Biochemist: The target is adenylate kinase from Candidatus Blackburnbacteria: MIIFLMGTVGSGKSTQAGLLSQKLGAHHLNMGGLLREVADGNNEDAQTVKNLIEKGEFVSDELVTKLVKEYLEGKDKVVMEGFPRTLAQASESGIIPDQVVYINLPDDVSKKRLTARGRIDDTEETIAKRLAIYHKQTEPILEYYRSEGKLIEIDGNRTIPEVAQDIARQVALNV

The starting design is a 73-residue minibinder: QDEEDILEVARSRIRAARKAWEEGENEGIQALFSEEMFDRLESLLDEEEPSEESIRALTQYTQLIDDIDEEEE

Predicted starting complex, target first:
């Protein structure tokens, strides 16, 4: 069972992925954790990824896909976030989720949450640009999974427990 | 235009991550980033006419920083 968990910036998607993983007894994968595990590995792909990351270089969709496939081997339940990030990763990778959960948060709510975190460089204008870029990059991916009948859209403008309960209920209904 | 917005956001996110890294904050940033990586990423930001590959790398590392920030909440 493979579940992709996606969400608007500031939606709390990592918190929700953790809660869903715990409820399902699933592995929780995020891209930061995957890259740390690969950096500790001894195979040829691990060395290639280490070299690219240490140089701040682009990691191709093909290599990212290979790393994700290697991680998934032997795991029966995975909740994954941070992949896919491109339409090519979604439609061409051969990594097929059972369901994709999208935590939708209105932009004005996202702006309020990001502003309240108080990061010095997060201006209202910069936050607005981050949201616009996110939507432009993400919309083709959502439409792809929607057309495949795999997209579960969740209202993220609620409390953490309310969102978690809705995700768990919707995932159970679509098994 | 979209590339200018991507570069502006990337500059903001990368410089904030570097500051957190220098101050010993954010365990995820400490684990994955180094001074050499930040120097390389900032050199891409300083390019007058960044290549398409430079822009894709900046986007990818900005997304990674955002993912790490979500974990730290």
């Amino acid at each position: 069972m493979i579940i992709f968990l996606m969400g608007t910036v500031g939606s709390g998607k990592s918190t929700q992925a953790g809660l869903l993983s715990q409820k399902l007894g699933a592995h929780h994968l995020n891209m930061g954790g995957l890259l740390r595990e690969v950096a500790d590995g001894n195979n040829e792909d691990a060395q290639t990824v280490k070299n690219l990351i240490e140089k701040g270089e682009f990691v191709s969709d093909e290599l990212v896909t290979k790393l994700v496939k290697e991680y998934l081997e032997g795991k029966d339940k995975v909740v994954m976030e941070g992949f896919p990030r491109t339409l090519a990763q979604a439609s061409e990778s051969g990594i097929i989720p059972d369901q994709v959960v999208y935590i939708n948060l209105p932009d004005d709510v996202s702006k309020k949450r990001l502003t309240a975190r108080g990061r010095i460089d997060d201006t209202e204008e910069t936050i607005a640009k981050r949201l616009a870029i996110y939507h432009k990059q993400t919309e083709p991916i959502l439409e792809y999974y929607r057309s495949e009948g795999k997209l579960i859209e969740i209202d993220g403008n609620r409390t953490i427990p309310e969102v978690a309960q809705d995700i768990a209920r919707q995932v159970a209904l679509n098994v | 235009q979209d590339e200018e917005d991507i570069l502006e956001v990337a500059r903001s996110r990368i410089r904030a991550a570097r500051k957190a890294w220098e101050e010993g904050e954010n365990e995820g940033i400490q684990a994955l980033f180094s001074e050499e990586m930040f120097d390389r990423l900032e050199s891409l930001l300083d390019e007058e006419e960044p290549s398409e590959e430079s822009i894709r790398a900046l986007t990818q590392y900005t997304q990674l920083i955002d993912d790490i920030d979500e974990e730290e909440e």

Where do they meet?

Structural biologist: The binder's helix 1 lies along target K129, R130, I133 and K136. Helices 2 to 4 meet the target around L35 and I53 to V59, and the acidic tail reaches target K13, R85 and R117. All structures and outcomes here are computed, not measured. Each design is compared with the best so far, the reference.

Biochemist: Binder E23, in helix 1, has no steady target contact. Is E23A harmful or helpful?

Structural biologist: Neither; it is predicted to be roughly neutral. Alanine makes no steady contact either, so the interface probably has nothing to lose.

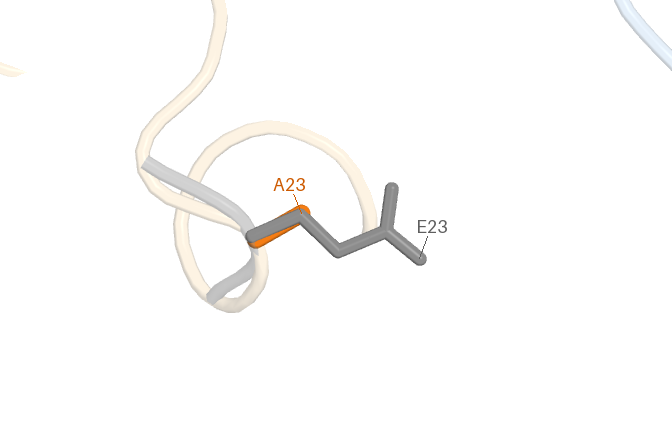
E23A, with no target residue near enough to draw; close-ups show old side chains gray, new ones orange and target residues blue. Only one of the repeated predictions is pictured each time, with dashes for its possible hydrogen bonds; a bond that most other predictions lack is treated as absent in the text.

Biochemist: Binder D2 forms a salt bridge with target K136. How would you classify D2E?

Structural biologist: Neutral for predicted affinity. The longer acid keeps the bridge, presumably because the flexible lysine accommodates either length.

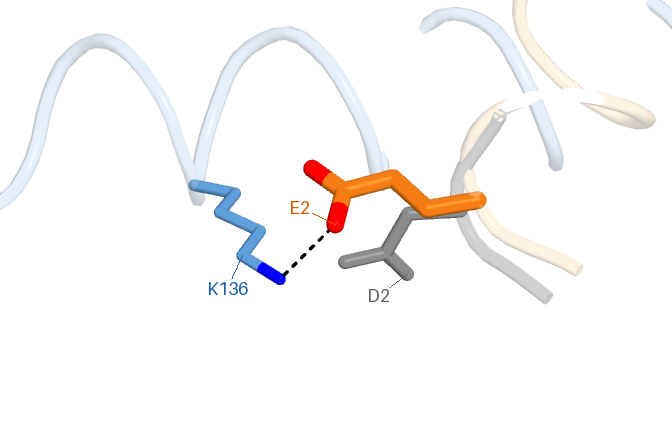
D2E beside target K136.

Biochemist: Binder Q63, in helix 4, rests against target R85 and hydrogen-bonds to Q137. Would Q63E strengthen binding?

Structural biologist: No, predicted binding stays about the same. Glutamate loses the hydrogen bond but remains against R85, whose positive charge may compensate.

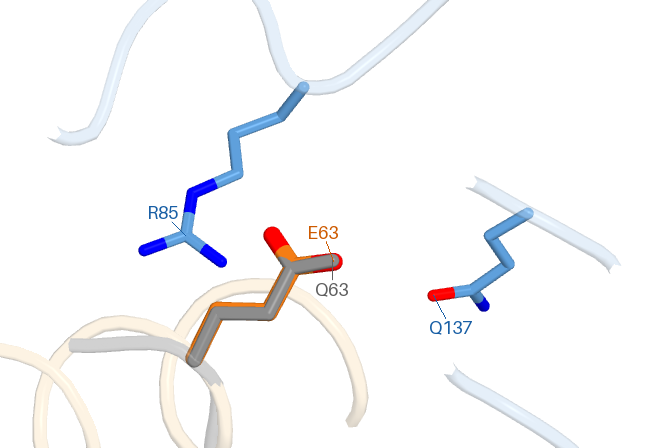
Q63E with target R85 and Q137.

Biochemist: Does R13E/M37Y/R40E/L64K enhance binding? Binder R13 sits near target R119 and R130, M37 touches I53 and E54, R40 engages K55 to E57, and L64 touches L35.

Structural biologist: No, it sharply reduces predicted binding, and the binder cannot be placed reliably. Reversing the charge opposite target E57, or putting lysine against L35, could be costly, but no single swap can be blamed.

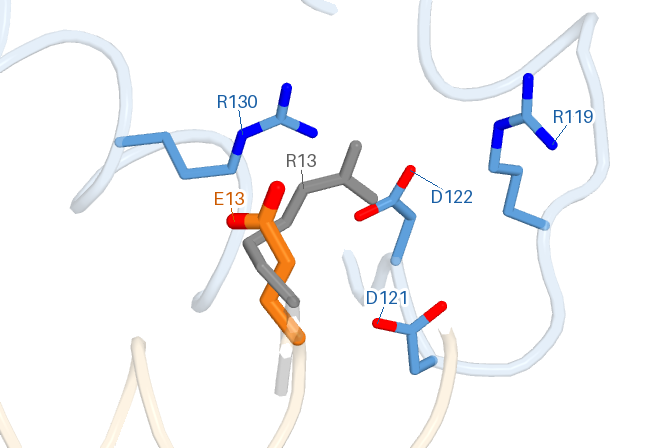
R13E, with the variant laid onto the earlier design's pose, near target R119, D121, D122 and R130.

Biochemist: With M37A alone, replacing the helix 3 methionine against target I53 and E54, would the binder hold more firmly?

Structural biologist: Yes, more firmly in the model, and this becomes the reference. A37 touches target E54 and K55 and makes a backbone-to-backbone hydrogen bond with E54. Binder S34 and R40 gain hydrogen bonds to the backbone of target E54 and G56, though a few other contacts go. The smaller side chain probably lets the backbones settle closer.

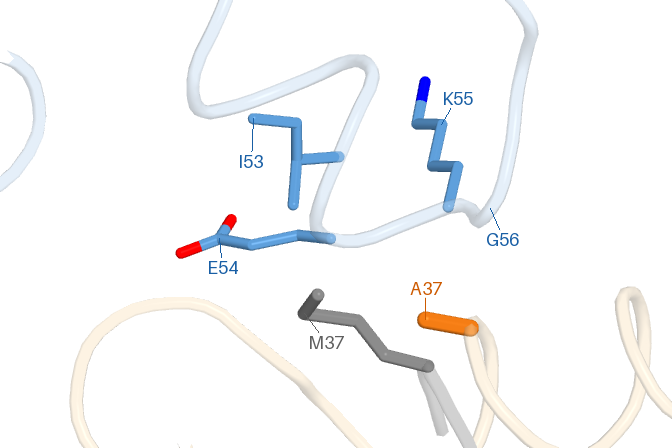
M37A against target I53, E54, K55 and G56.

Biochemist: Binder A57, in helix 4, touches target F58. Does A57V leave the target more firmly bound?

Structural biologist: No, about as firmly, by prediction. Valine meets the same ring, and its extra bulk seems to add little.

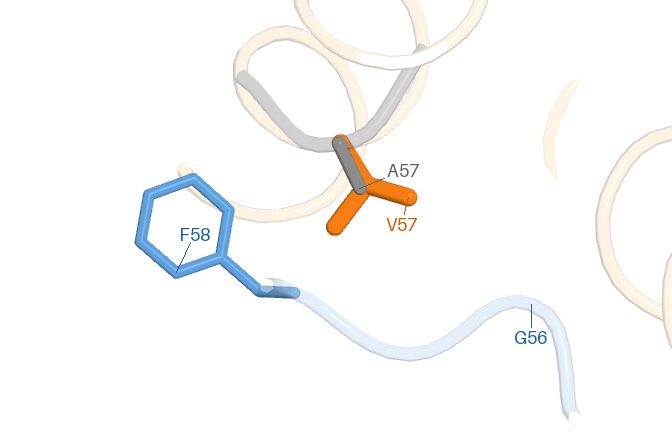
A57V near target G56 and F58.

Biochemist: Binder A37 nestles against target E54 and K55. Is A37E harmful or helpful?

Structural biologist: Very harmful, the model predicts. E37 touches target I53 and still bonds to the E54 backbone, but brings two negative charges together. The hydrogen bonds recently gained by binder S34 and R40 disappear. They were absent with methionine too, so length probably undoes the close fit, with repulsion adding to the cost.

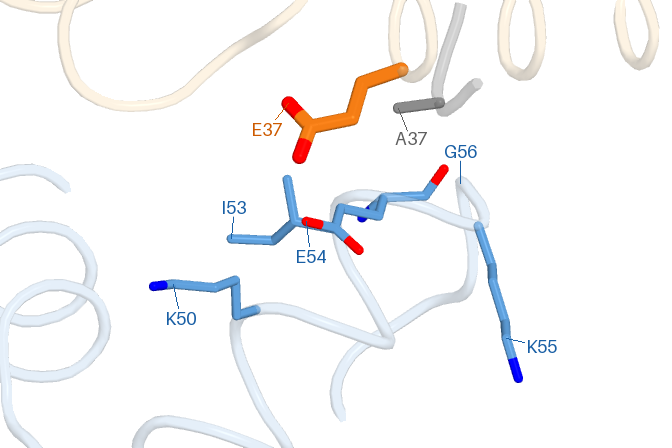
A37E among target K50, I53, E54, K55 and G56.

Biochemist: In the reference, binder L64 on helix 4 touches target I53. Is L64F enhancing, neutral or detrimental?

Structural biologist: Enhancing for predicted affinity, so the reference now carries M37A/L64F. The ring reaches target L35, I53 and V59, and binder L32 gains contact with target A39 and I53. Phenylalanine likely fills this hydrophobic patch better than leucine.

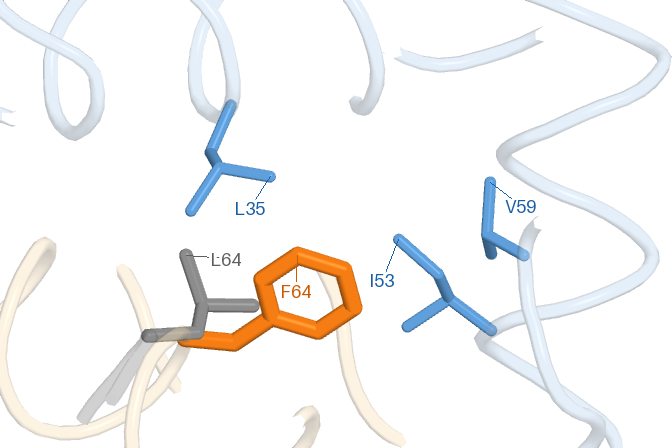
L64F with target L35, I53 and V59.

Biochemist: Would S12V/A16M/E36W/Q60N strengthen binding? Binder S12 grazes target D121 and T126, A16 touches D121, and E36 touches K55. Q60 lies against F58 and hydrogen-bonds to the V59 backbone.

Structural biologist: No, predicted binding weakens greatly. V12 and M16 touch target D121, W36 only brushes E54, and N60 keeps glutamine's contacts. Binder R13 loses a salt bridge to target D121, perhaps disturbed by its greasier neighbours, but the contacts don't single out a cause.

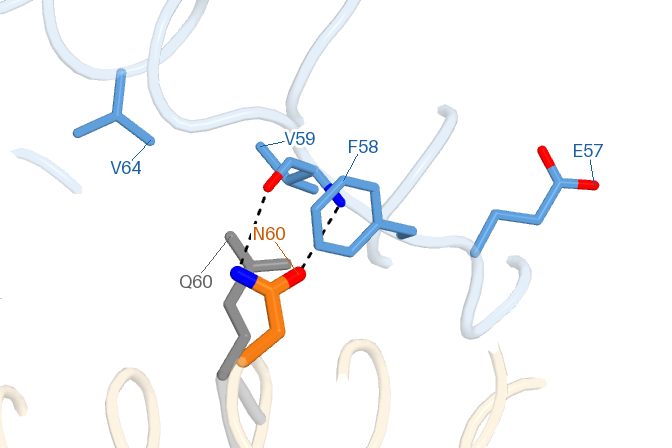
Q60N near target E57, F58, V59 and V64.

Biochemist: Does S12D alone, at that light contact with target D121 and T126, enhance binding?

Structural biologist: No, predicted binding is essentially unaltered. Aspartate just skims T126, and binder A16 loses contact with target D121. Position 12 seems to contribute little here.

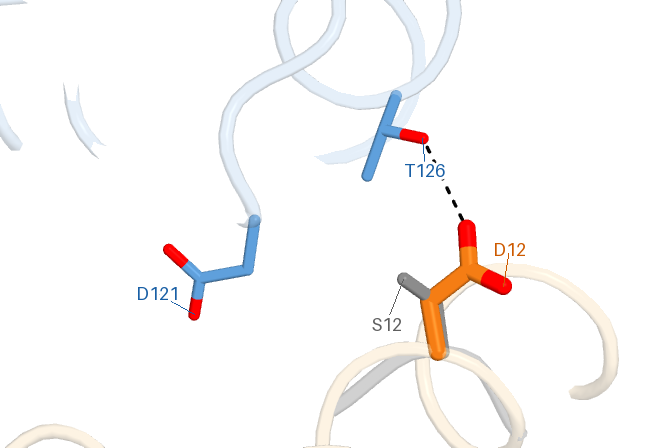
S12D with target D121 and T126.

Biochemist: Binder E8 forms a salt bridge with target K129 but sits near E125. Would E8Q give a firmer hold?

Structural biologist: No, the modelled hold is about as firm as before. Glutamine hydrogen-bonds to K129, so the lost attraction may be offset by relief from E125's repulsion.

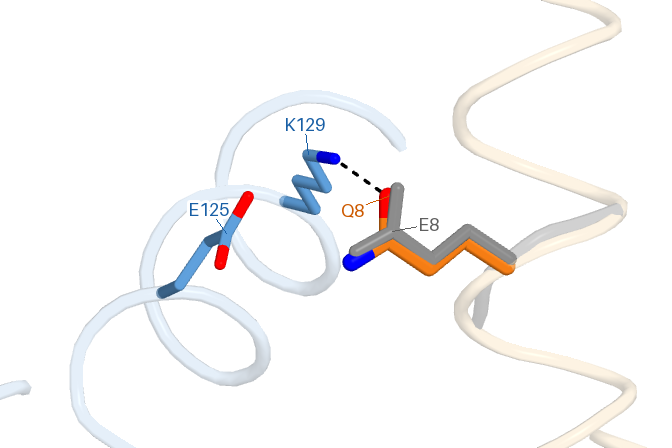
E8Q with target E125 and K129.

Biochemist: Does D2Y/V9W/S12K/Y61D leave the target more firmly bound? Binder D2 pairs with target K136, V9 sits against K129, R130 and I133, and S12 is marginal. Y61 covers I53, G56 and E57 and hydrogen-bonds to the L52 and E57 backbone.

Structural biologist: No, far less firmly in the prediction, which finds no dependable arrangement. Tryptophan may overcrowd valine's spot, and aspartate removes an aromatic surface, but the swaps' effects can't be separated.

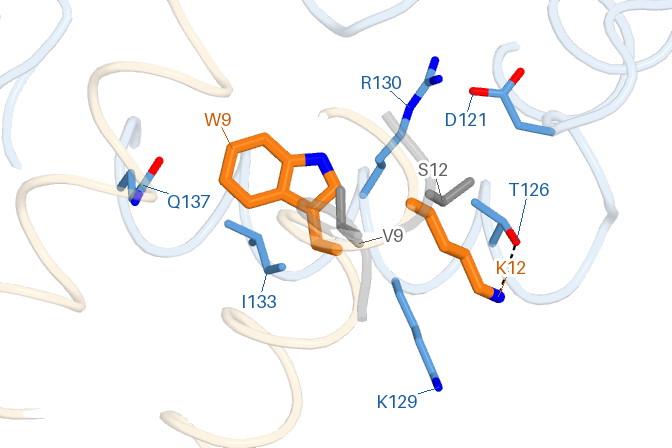
V9W and S12K near target D121, T126, K129, R130, I133 and Q137.

Biochemist: Binder E71, late in helix 4, hydrogen-bonds to target N30, touches G32 and forms a salt bridge with R36. Is E71I harmful or helpful?

Structural biologist: Neither, as modelled. Isoleucine lies against the same residues, so nonpolar contact may stand in for the polar bonds.

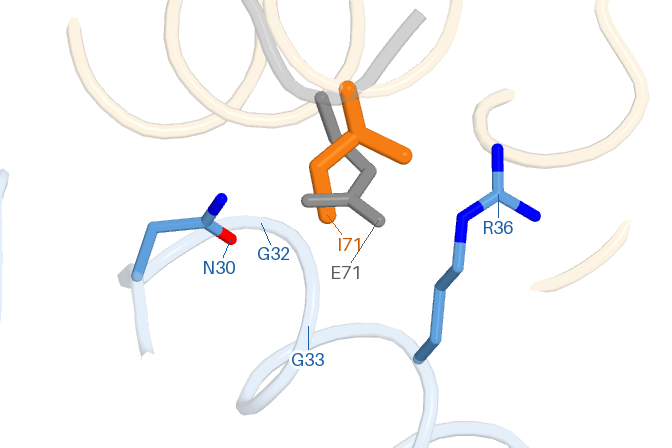
E71I with target N30, G32, G33 and R36.

Biochemist: Binder Q60 touches target F58 and V59, bonding to the latter's backbone. How would you classify Q60K?

Structural biologist: Strongly detrimental to predicted affinity. Lysine stays against F58 and gains a salt bridge with target D61, but leaves V59, and contacts shift elsewhere. Its amine likely cannot replace the amide's backbone hydrogen bond. Asparagine kept that bond in a design that also fared badly, so keeping it is no guarantee.

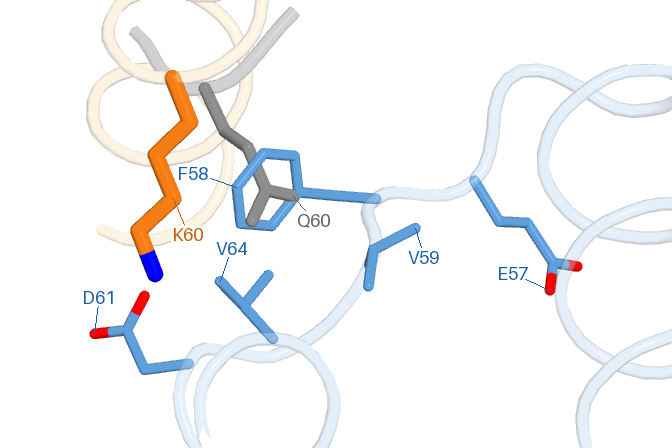
Q60K near target E57, F58, V59, D61 and V64.

Biochemist: Would D5E/S12E/L44A/T59N strengthen binding? Binder D5 forms a salt bridge with target K129, S12 grazes D121 and T126, L44 has no steady contact, and T59 skims Q137.

Structural biologist: No, binding is expected to stay about the same. E5 trades the bridge for contact with target I133, E12 touches T126, N59 hydrogen-bonds to Q137, and A44 stays clear. Gains and losses may cancel.

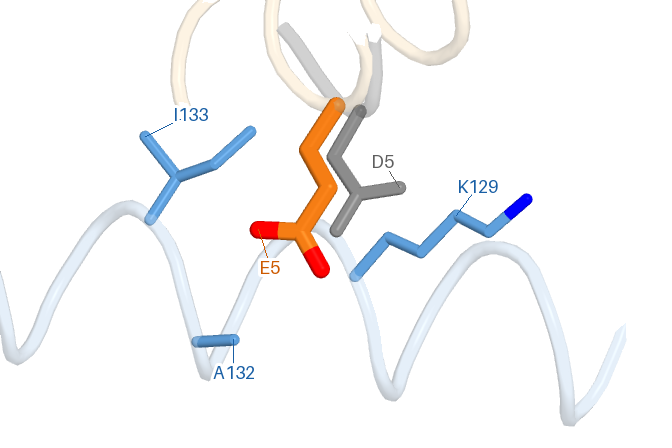
D5E near target K129, A132 and I133.

Biochemist: Does D5A/E8D/S12D/Y61F enhance binding? Binder D5 and E8 both pair with target K129, S12 lightly meets D121 and T126, and Y61 covers I53, G56 and E57 while bonding to the target's backbone.

Structural biologist: Yes, it enhances predicted binding and becomes the reference. A5 touches target K129 and I133, D8 keeps the salt bridge without crowding E125, and D12 hydrogen-bonds to T126. F61 covers the same residues without tyrosine's hydrogen bonds. Less repulsion and more nonpolar contact may both help. S12D was neutral alone, and no single swap can be credited.

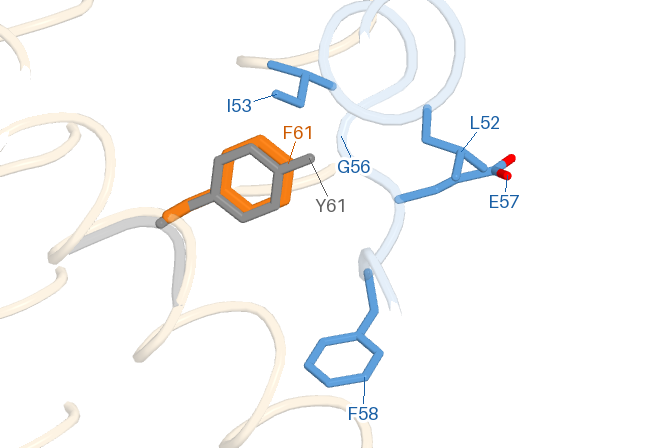
Y61F with target L52, I53, G56, E57 and F58.

Biochemist: Which design is best overall?

Structural biologist: That one, carrying D5A/E8D/S12D/M37A/Y61F/L64F. Its predicted binding is far better than the starting design's, and its interface is modelled with confidence: QDEEAILDVARDRIRAARKAWEEGENEGIQALFSEEAFDRLESLLDEEEPSEESIRALTQFTQFIDDIDEEEE

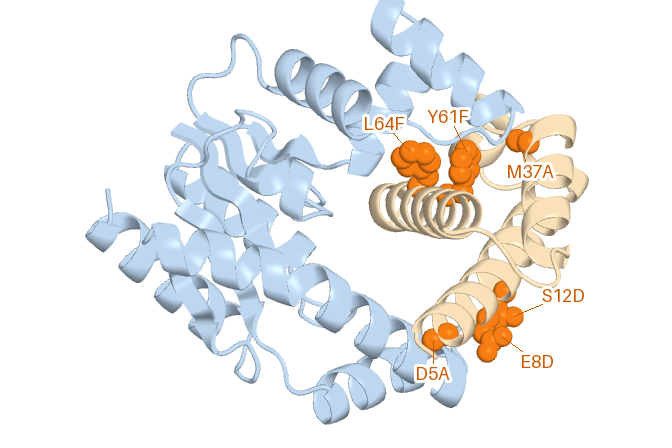
The final complex, target pale blue and binder pale orange, with side chains that differ from the start as orange spheres.

Biochemist: So what does this target want from a binder?

Structural biologist: The predictions favor a close fit around target L35 and I53 to V59. That means a small residue at binder 37, letting backbones meet, phenylalanine at 64 to fill the hydrophobic patch, and glutamine at 60 to bond with the V59 backbone. An aromatic ring at 61 also suits, apparently without needing a hydroxyl.

On helix 1, the best design sets small nonpolar residues at 5 and 9 against target I133, with acids at 2 and 8 facing K136 and K129. Acids from 66 to 73 meet the target's basic residues, though these were little tested and isoleucine is tolerated at 71.

The predictions argue against long side chains at binder 37, especially glutamate, and against lysine at 60. Charges at 61 or 64 and bulk at 9 are suspect too, but appear only alongside other swaps.